# Reading a minibinder interface on Cas2

A phenylalanine sits almost at the end of the target's chain, in a short helix beside a sheet rich in tyrosines and small hydrophobic residues. The target is the CRISPR-associated endoribonuclease Cas2, and the binder is a helical miniprotein of 94 residues. Every structure and outcome here is a computational prediction, and none comes from an assay.

Target sequence: MYVIVVYDVEQARVAKVCKYLRRYLHWVQNSAFEGEITEAQLEKLKSGLKKIVDPDCDSIYIYRLPQERYLHKEVIGQKKANLEQFLD

Starting binder: SEEEWKREAKRAIRELERLERKIEEEVKEQYEKGNTERLVEAAVILFKIDKLIGLLEEILSEGEEEKFRRLQKYVEEFKKDTKEFLEKIEKENQ

Modelled complex:
Amino acid sequence: MYVIVVYDVEQARVAKVCKYLRRYLHWVQNSAFEGEITEAQLEKLKSGLKKIVDPDCDSIYIYRLPQERYLHKEVIGQKKANLEQFLD
Amino acid sequence: SEEEWKREAKRAIRELERLERKIEEEVKEQYEKGNTERLVEAAVILFKIDKLIGLLEEILSEGEEEKFRRLQKYVEEFKKDTKEFLEKIEKENQ
């Protein structure tokens, strides 16, 4: 399956997240990785990311393809943003 | 007015949700046709949409008009940019 990972992770943990993602996926741009992986690899990816992130302040979205009708997303960490994430 | 800003925030949420659905539909069509050029760009936009919706919902729940007004310019510019992206991928799918 084709997977895209988009994330907003604090500086203290971002290097670990990137290093872990590189084991499975290709870096595309800041805070985004993509690639083809198996279901077993996806489960390992999710398990490892959960051990690294702080669920109170980090967010990792996993978009999976193919989906017959819509883009399927999975979220690790918080869904809510704070105002500072959008303002300079 | 106090209740007018809440209506404005709810309208922004509905429009963001509409844009989200349209982008998801167009990106799925591109993928089915073997076009993967826009997938990451779309995923980043969808990520931002979901975060903005969550923030606007929190602002509404907390009754925080000042926070809404500070965010409002960003939301309007983001919606404009997102509509431009959507038009681009719609054209590519024709």
């Amino acid at each position: 399956m084709y997977v895209i990972v988009v994330y907003d992770v604090e500086q203290a943990r971002v290097a670990k997240v990137c290093k872990y993602l590189r084991r499975y996926l290709h870096w595309v741009q800041n805070s985004a990785f993509e690639g083809e992986i198996t279901e077993a690899q996806l489960e390992k990816l999710k398990s490892g990311l959960k051990k690294i992130v702080d669920p109170d302040c980090d967010s990792i979205y996993i978009y999976r393809l193919p989906q017959e009708r819509y883009l399927h997303k999975e979220v690790i960490g918080q869904k809510k943003a704070n105002l500072e994430q959008f303002l300079d | 007015s106090e209740e007018e800003w809440k209506r404005e925030a709810k309208r922004a949420i509905r429009e963001l949700e509409r844009l989200e659905r349209k982008i998801e539909e167009e990106v799925k069509e591109q993928y089915e046709k073997g076009n993967t050029e826009r997938l990451v760009e779309a995923a980043v936009i969808l990520f931002k949409i979901d975060k903005l919706i969550g923030l606007l919902e929190e602002i509404l729940s907390e009754g925080e008009e000042e926070k809404f007004r500070r965010l409002q310019k960003y939301v309007e510019e983001f919606k404009k940019d997102t509509k431009e992206f959507l038009e681009k991928i719609e054209k590519e799918n024709q």

The binder's second helix lies across the target's sheet, its first reaches the loop around Arg69, and its third meets the helix carrying that phenylalanine, Phe86. Each mutant is built on the best design so far, called the baseline, and compared with it. Edits always refer to binder positions.

## 1. Positions 28 and 82

The binder's Lys28 rests on the target's Glu68 and Arg69 and hydrogen-bonds to the Glu68 backbone, while Thr82 has no lasting contact. What do K28I and T82V do together?

They are expected to enhance affinity, and both enter the baseline. Ile28 lies against the target's Pro66, Arg69, Tyr70 and Leu71, while Val82 stays off the interface. This largely nonpolar patch may suit a branched hydrocarbon better than a charge, though neither edit is tested alone.

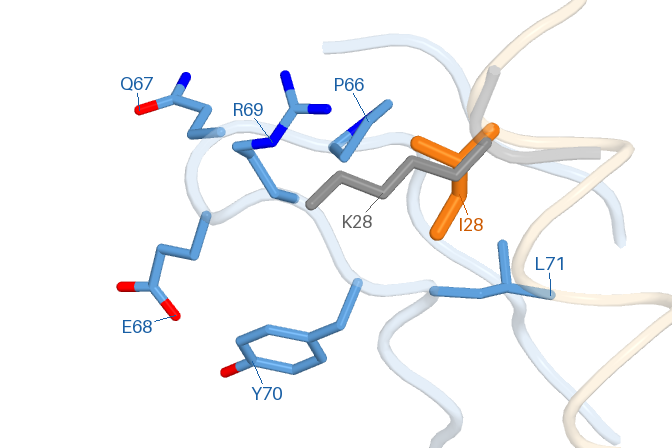
K28I beside the target's loop from Pro66 to Leu71, with the old side chain gray, the new one orange and target residues blue. Only one of the repeated predictions is pictured each time, with dashes for its possible hydrogen bonds; the text follows the consensus of the predictions, so the two can differ.

## 2. Positions 31, 43, 55 and 74

On the binder, Tyr31 touches the target's Tyr2 and Leu65, Ala43 its Ile4 and Tyr63, Leu55 its Ala81, Asn82, Leu83 and Phe86, and Tyr74 its Phe86. How does a mutant with Y31F, A43L, L55K and Y74W fare?

It underperforms in silico. Phe31 trades Tyr2 for Pro66, Leu43 adds the target's Leu71, Trp74 keeps Phe86, and Lys55 loses Asn82 and Phe86. A charge beside the target's hydrophobic helix is one plausible cost, and crowding at 43 is another.

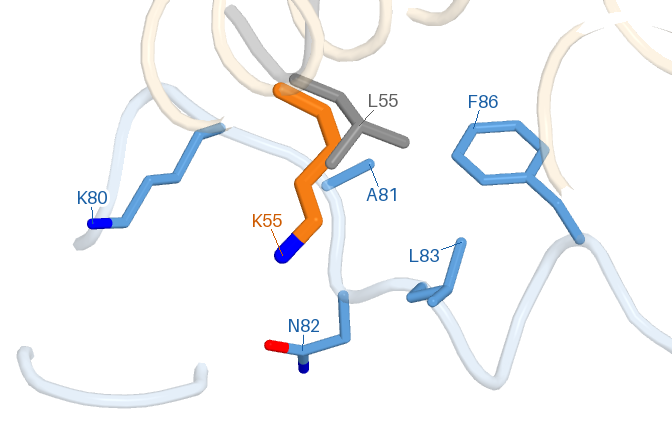
L55K with the target's Ala81, Asn82, Leu83 and Phe86.

## 3. Positions 31 and 67

The binder's Tyr31 lies on the target's Tyr2 and Leu65, and Lys67 only grazes the target's Leu83. What follows from Y31H and K67N?

Predicted affinity is essentially unchanged, so the baseline stays. His31 keeps Leu65 but loses Tyr2, and Asn67 settles against Leu83. A smaller polar ring seems tolerable at 31, unless a gain elsewhere masks its cost.

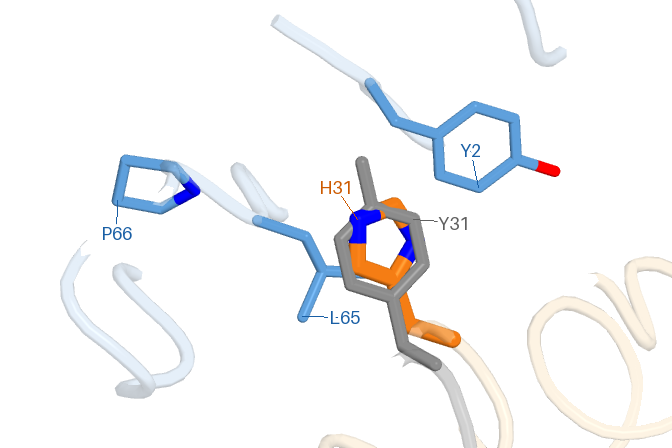
Y31H near the target's Tyr2, Leu65 and Pro66.

## 4. Positions 39 and 50

The binder's Leu39 touches the target's Tyr2. Asp50 rests on the target's Tyr61, hydrogen-bonds to it and forms a salt bridge with its Lys73. What is the effect of L39A with D50Q?

The modelled interaction gets stronger, and both edits are kept. Ala39 merely brushes the target's Ile4, while Gln50 hydrogen-bonds to Tyr63 and lies along Lys73. The longer, neutral amide may fit here well enough to outweigh the lost salt bridge, although trimming residue 39 could also contribute.

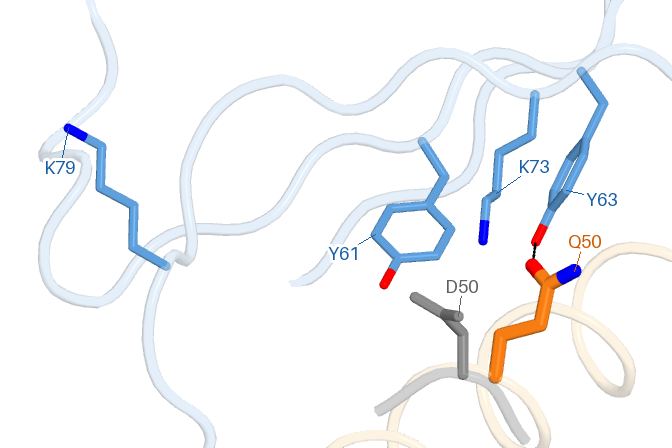
D50Q among the target's Tyr61, Tyr63, Lys73 and Lys79.

## 5. Positions 32 and 50

The binder's Glu32 pairs with the target's Arg69, and Gln50 contacts the target's Tyr63 and Lys73. What happens when E32D and Q50N shorten each by one carbon?

The pair is expected to reduce affinity. Asp32 has no stable partner, and Asn50 gives up Tyr63, instead touching Tyr61 and hydrogen-bonding to Lys73. The functional groups are unchanged, so reach probably matters at one or both positions.

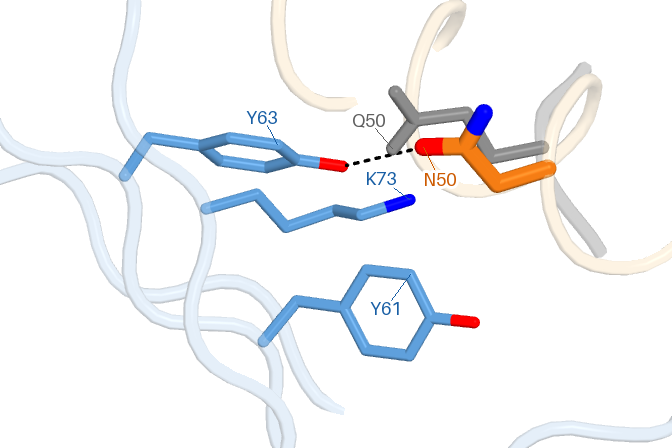
Q50N with the target's Tyr61, Tyr63 and Lys73.

## 6. Positions 41 and 46

In the binder's second helix, Glu41 skims the target's Gln29 and Leu46 sits against its Tyr63. How do E41R and L46P affect the complex?

This mutant underperforms badly in silico, and no reliable bound arrangement emerges from which to read contacts. Proline lacks the backbone NH needed for helical hydrogen bonding, so it probably distorts the main binding helix. The charge reversal at 41 may also play a part.

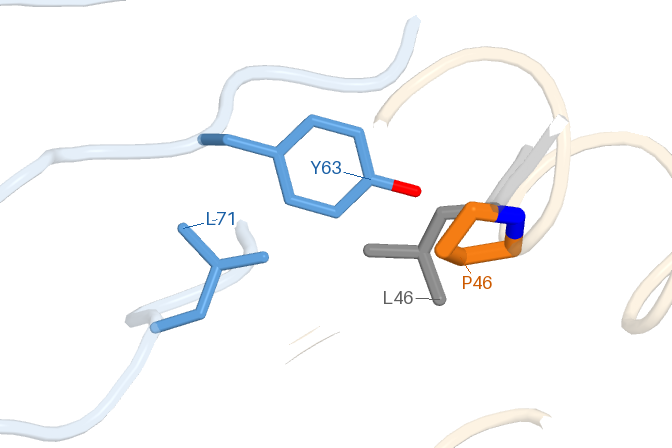
L46P near the target's Tyr63 and Leu71.

## 7. Positions 37 and 50

The binder's Glu37 has no regular partner, while Gln50 hydrogen-bonds to the target's Tyr63 and rests on its Lys73. Where do E37N and Q50R lead?

The modelled interaction gets weaker. Asn37 just reaches the target's Val28. Arg50 lies on Tyr61, but loses the Tyr63 bond and brings its positive charge close to Lys73, so repulsion is a likely contributor.

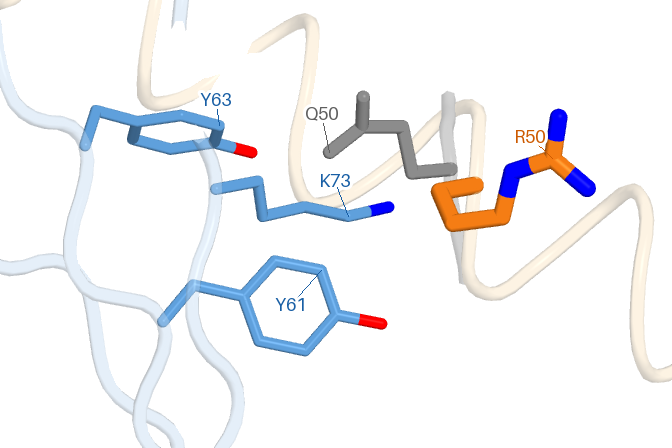
Q50R beside the target's Tyr61, Tyr63 and Lys73.

## 8. Positions 31 and 51

The binder's Tyr31 covers the target's Tyr2 and Leu65. Lys51 lies against the target's Ser59 and Tyr61, with a hydrogen bond to Ser59. How do the larger side chains of Y31W and K51R fare?

They are expected to hurt binding. Trp31 keeps the same partners, while Arg51 retains the Ser59 bond and Tyr61 contact and adds Ala81, a salt bridge to Asp8 and a hydrogen bond to Gln85. These contacts do not explain the decline, and a richer network need not mean a better design.

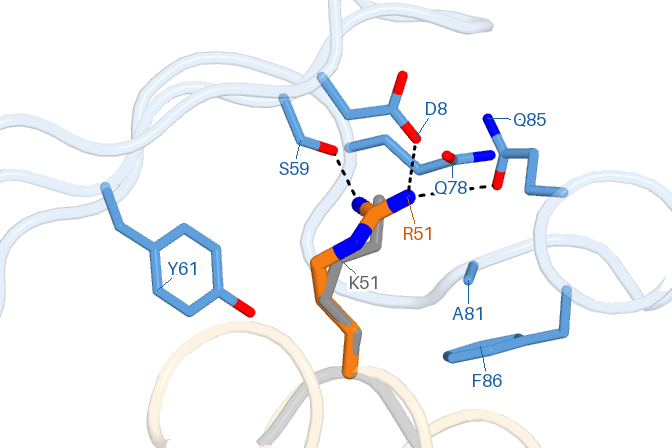
K51R with the target's Asp8, Ser59, Tyr61, Ala81 and Gln85.

## 9. Positions 24, 31, 47 and 52

The binder's Phe47 nestles among the target's Val6, Tyr7, Asp8, Ser59 and Tyr61, with a backbone hydrogen bond involving Tyr63. Glu24 grazes the target's Leu71, Tyr31 meets its Tyr2 and Leu65, and Leu52 its Phe86. What comes of E24Q, Y31F, F47Y and L52Y?

The modelled interaction gets much weaker. Gln24 rests on Leu71, and Phe31 and Tyr52 keep their partners. Tyr47 hydrogen-bonds to Ser59 but loses Tyr7 and Asp8, hinting that the pocket has little room for a hydroxyl. With four edits, the cause remains uncertain.

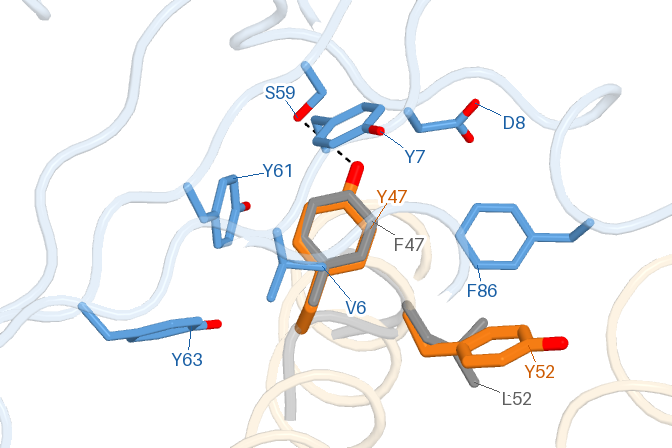
F47Y and L52Y with the target's Val6, Asp8, Ser59, Tyr61 and Phe86.

## 10. Positions 24 and 52

The binder's Glu24 is in marginal contact with the target's Leu71, and Leu52 leans on its Phe86. What do E24L and L52V bring?

The mutant performs about as well as the baseline in silico and is not kept. Leu24 lies against Leu71, and Val52 still reaches Phe86. A smaller aliphatic residue appears adequate at 52.

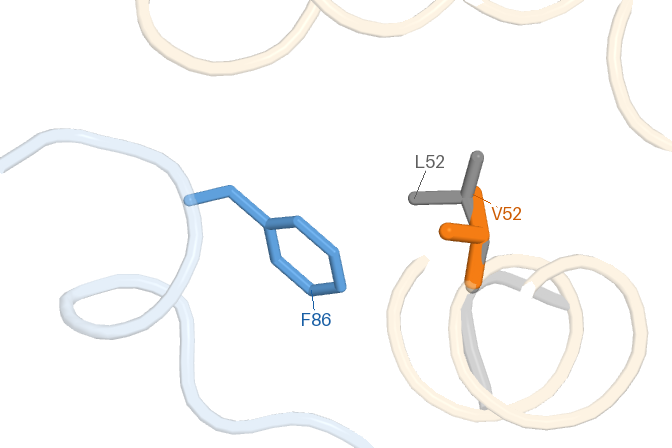
L52V next to the target's Phe86.

## 11. Positions 31 and 47

The binder's Tyr31 sits on the target's Tyr2 and Leu65, and Phe47 fills the space bounded by its Val6, Tyr7, Asp8, Ser59 and Tyr61. What is predicted for Y31M with F47W?

Affinity is expected to fall sharply. Met31 keeps Tyr2 but swaps Leu65 for the target's Ile4, Arg64 and Leu71. Trp47 loses Tyr7 and Ser59 and now presses on Tyr63. The indole may be too bulky to seat as phenylalanine does, though the methionine could share responsibility.

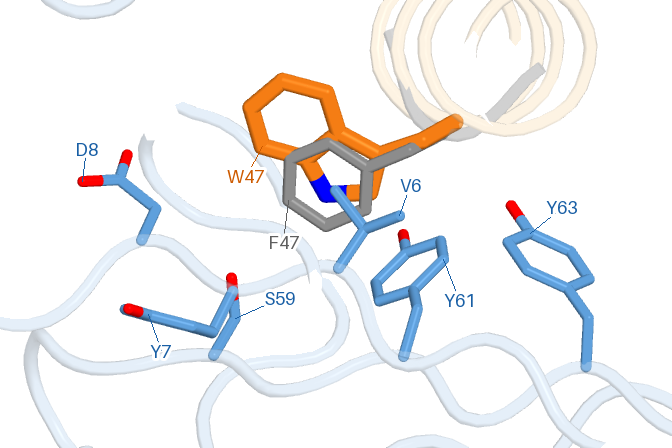
F47W among the target's Val6, Tyr7, Asp8, Ser59, Tyr61 and Tyr63.

## 12. Positions 48 and 51

The binder's Lys48 brushes the target's Phe86, while Lys51 touches its Tyr61 and hydrogen-bonds to its Ser59. How does the interface respond to K48Y and K51F?

The edits are expected to hurt binding severely, and the mutant cannot be placed on the target with confidence. Phenylalanine cannot supply the lysine's hydrogen bond, and two new rings may crowd the site, but there are no dependable contacts to check this against.

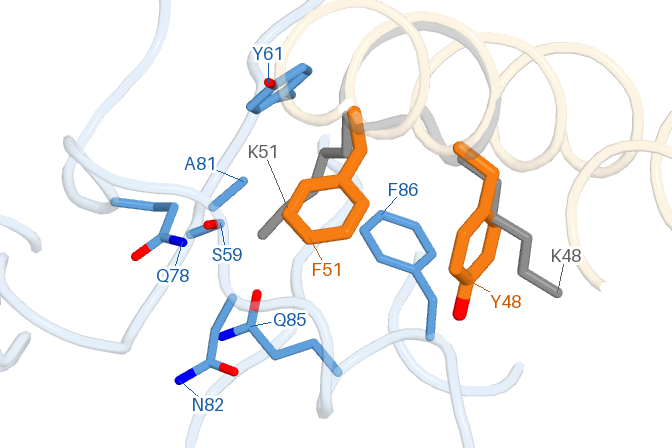
K51F and K48Y laid onto the earlier design's pose, near the target's Ser59, Tyr61, Gln85 and Phe86.

## 13. Positions 37 and 71

The binder's Glu37 makes no consistent contact, and its Leu71 meets the target's Leu83 and Phe86. What results from E37K and L71F?

This mutant outperforms in silico and becomes the baseline. Lys37 remains unpartnered, and Phe71 keeps both neighbors. Elsewhere, the binder's Lys51 gains a hydrogen bond to the target's Lys80 backbone, while Leu55 loses Asn82 and Phe86. The ring may fill this hydrophobic patch better, or the charge reversal may act at a distance.

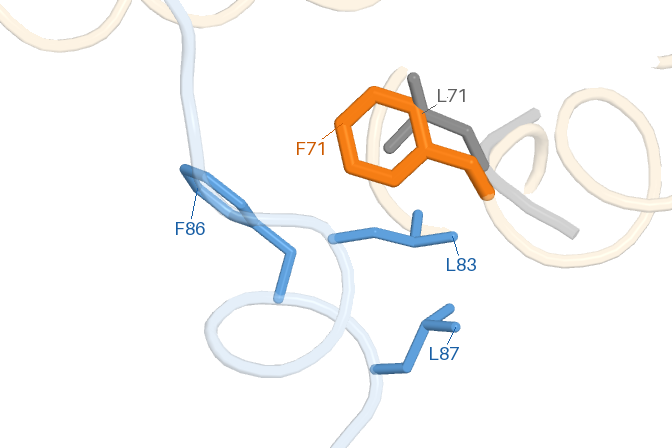
L71F against the target's Leu83, Phe86 and Leu87.

## 14. Positions 31 and 43

The binder's Tyr31 contacts the target's Tyr2 and Leu65, and Ala43 faces its Ile4 and Tyr63. How much do Y31F and A43V matter?

They are expected to reduce affinity greatly. Both new residues keep the old partners, but the binder's Phe47 loses Ser59 and its backbone hydrogen bond involving Tyr63, and Lys51 no longer rests on Ser59. Branched valine may lift the helix off the sheet. The missing hydroxyl cannot be cleared, however, since Y31F also appears in mutants 2 and 9.

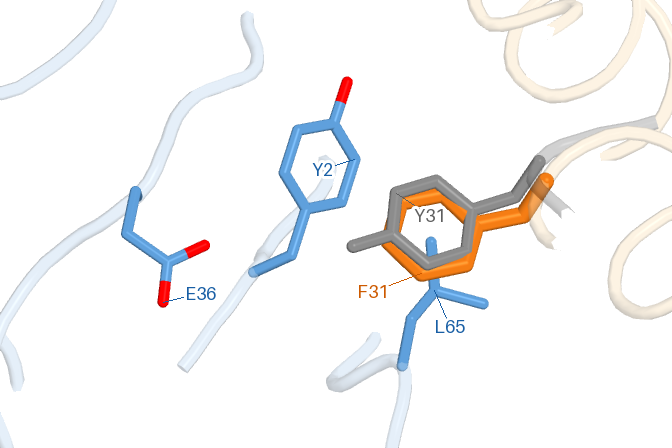
Y31F with the target's Tyr2, Glu36 and Leu65.

## 15. Positions 36, 71, 73 and 74

The binder's Thr36 skims the target's Tyr2 and Glu34, and Phe71 lies on its Leu83 and Phe86. The binder's Lys73 has no steady partner, and Tyr74 touches Phe86. What do T36R, F71I, K73A and Y74E do?

Together they are expected to help binding, and all four are carried forward. Arg36 rests on Tyr2 and forms salt bridges with the target's Glu34 and Glu36. Ile71 and Glu74 keep their contacts and add Leu87, while Ala73 stays clear. The binder's Lys51 also gains a salt bridge to Asp8. Charge pairing and wider coverage of the target's helix are both plausible reasons.

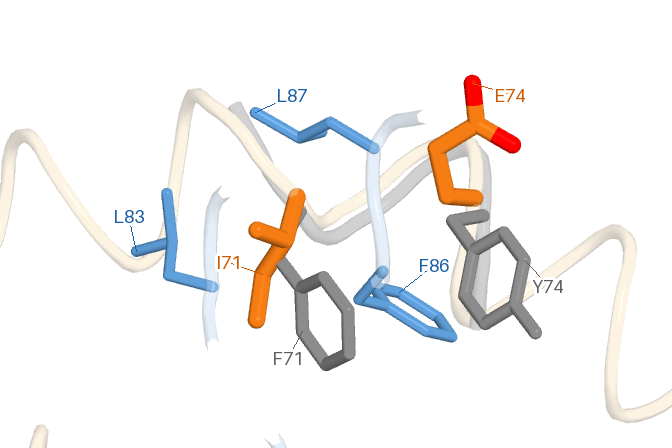
F71I and Y74E beside the target's Leu83, Phe86 and Leu87.

## 16. Positions 47 and 50

The binder's Phe47 spans the target's Val6, Tyr7, Asp8, Ser59 and Tyr61. Gln50 lies on the target's Tyr61 and Lys73 and hydrogen-bonds to its Tyr63. How do F47D and Q50M compare?

The modelled interaction becomes far weaker. Asp47 retains only Val6, and Met50 touches the same neighbors without the hydrogen bond. Emptying the pocket and placing an acid near the target's Asp8 probably accounts for much of the loss.

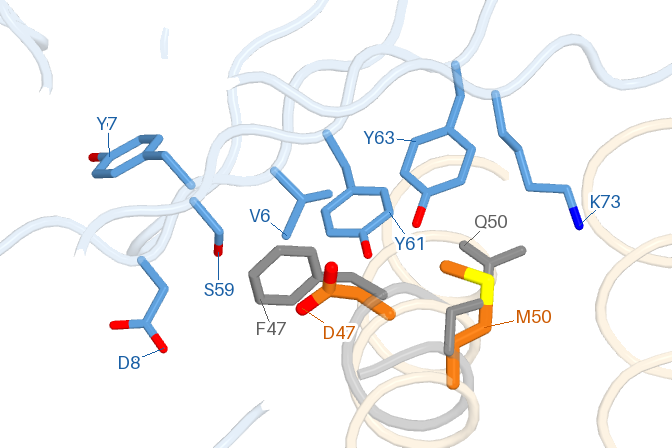
F47D and Q50M with the target's Val6, Asp8, Tyr61, Tyr63 and Lys73.

## 17. Positions 24 and 51

The binder's Glu24 grazes the target's Leu71. Lys51 pairs with the target's Asp8, hydrogen-bonds to its Ser59 and the Ala81 backbone, and touches Tyr61 and Lys80. What follows from E24Q and K51D?

The mutant falls far short of the baseline in silico. Gln24 settles on Leu71, but Asp51 loses that whole network and only brushes Lys79 and Gln85. The binder's salt bridges from Glu58 to Lys80 and from Arg70 to Glu84 also vanish. A short acid seems ill suited to a position that reaches toward Asp8.

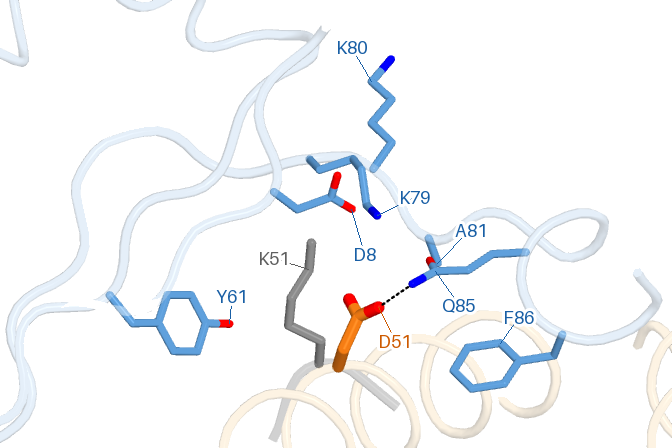
K51D near the target's Asp8, Tyr61, Lys79, Lys80, Ala81 and Gln85.

## 18. Positions 24 and 75

The binder's Glu24 hardly meets the target's Leu71, while Val75 rests on its Phe86. What is the effect of E24I and V75T?

Expected affinity is about level, and the baseline stands. Ile24 makes fuller contact with Leu71, while Thr75 eases away from Phe86. Either both positions are forgiving, or a small gain and a small loss cancel.

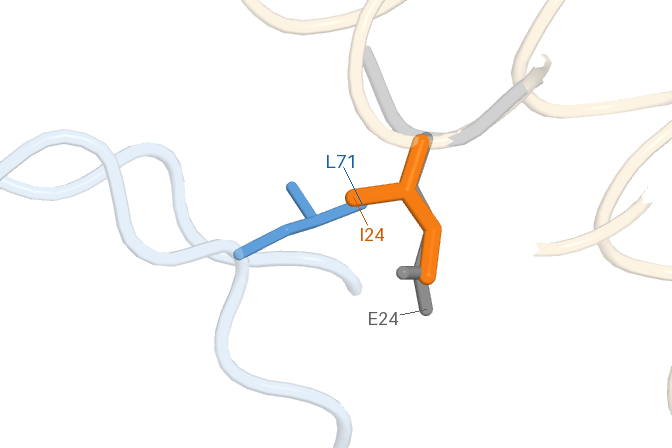
E24I beside the target's Leu71.

## What Cas2 asks of a binder

The best design is mutant 15, which is predicted to bind far more strongly than the start, with a confidently modelled interface. It differs by K28I, T36R, E37K, L39A, D50Q, L71I, K73A, Y74E and T82V.

Final binder: SEEEWKREAKRAIRELERLERKIEEEVIEQYEKGNRKRAVEAAVILFKIQKLIGLLEEILSEGEEEKFRRIQAEVEEFKKDVKEFLEKIEKENQ

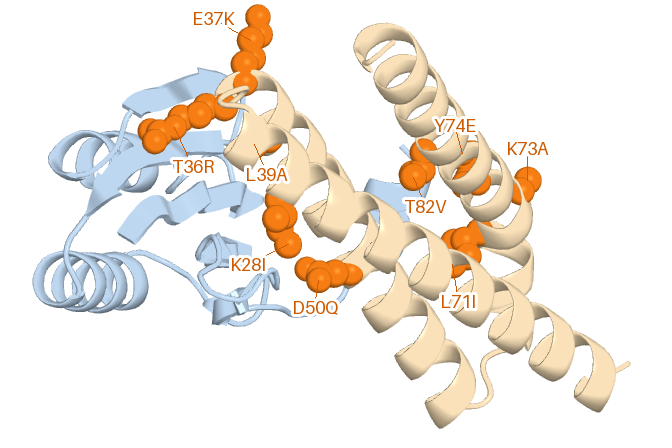
The final complex, with the target pale blue, the binder pale orange and side chains that differ from the start as orange spheres.

Because the edits come in groups, each preference is an inference. The predictions favor an unbroken second helix seated close to the target's sheet. On that helix they favor a small alanine at 43 against Ile4 and Tyr63, phenylalanine at 47 between Val6 and Tyr61, glutamine at 50 reaching Tyr63, and lysine at 51 reaching Asp8 and Ser59.

Around this core, they favor a hydrophobic residue at 28 for the target's Arg69 loop, tyrosine or perhaps histidine at 31, a glutamate at 32 long enough to meet Arg69, and arginine at 36 for the target's Glu34 and Glu36. Nonpolar side chains at binder positions 52, 55 and 71 suit the region around the target's Leu83, Phe86 and Leu87, while position 24 seems permissive.

The predictions argue against proline in the binding helix, extra bulk at 43, and a larger ring or an acid at 47. They also disfavor a positive charge at 50 beside the target's Lys73, a lysine at 55, and arginine, phenylalanine or aspartate in place of the binder's Lys51.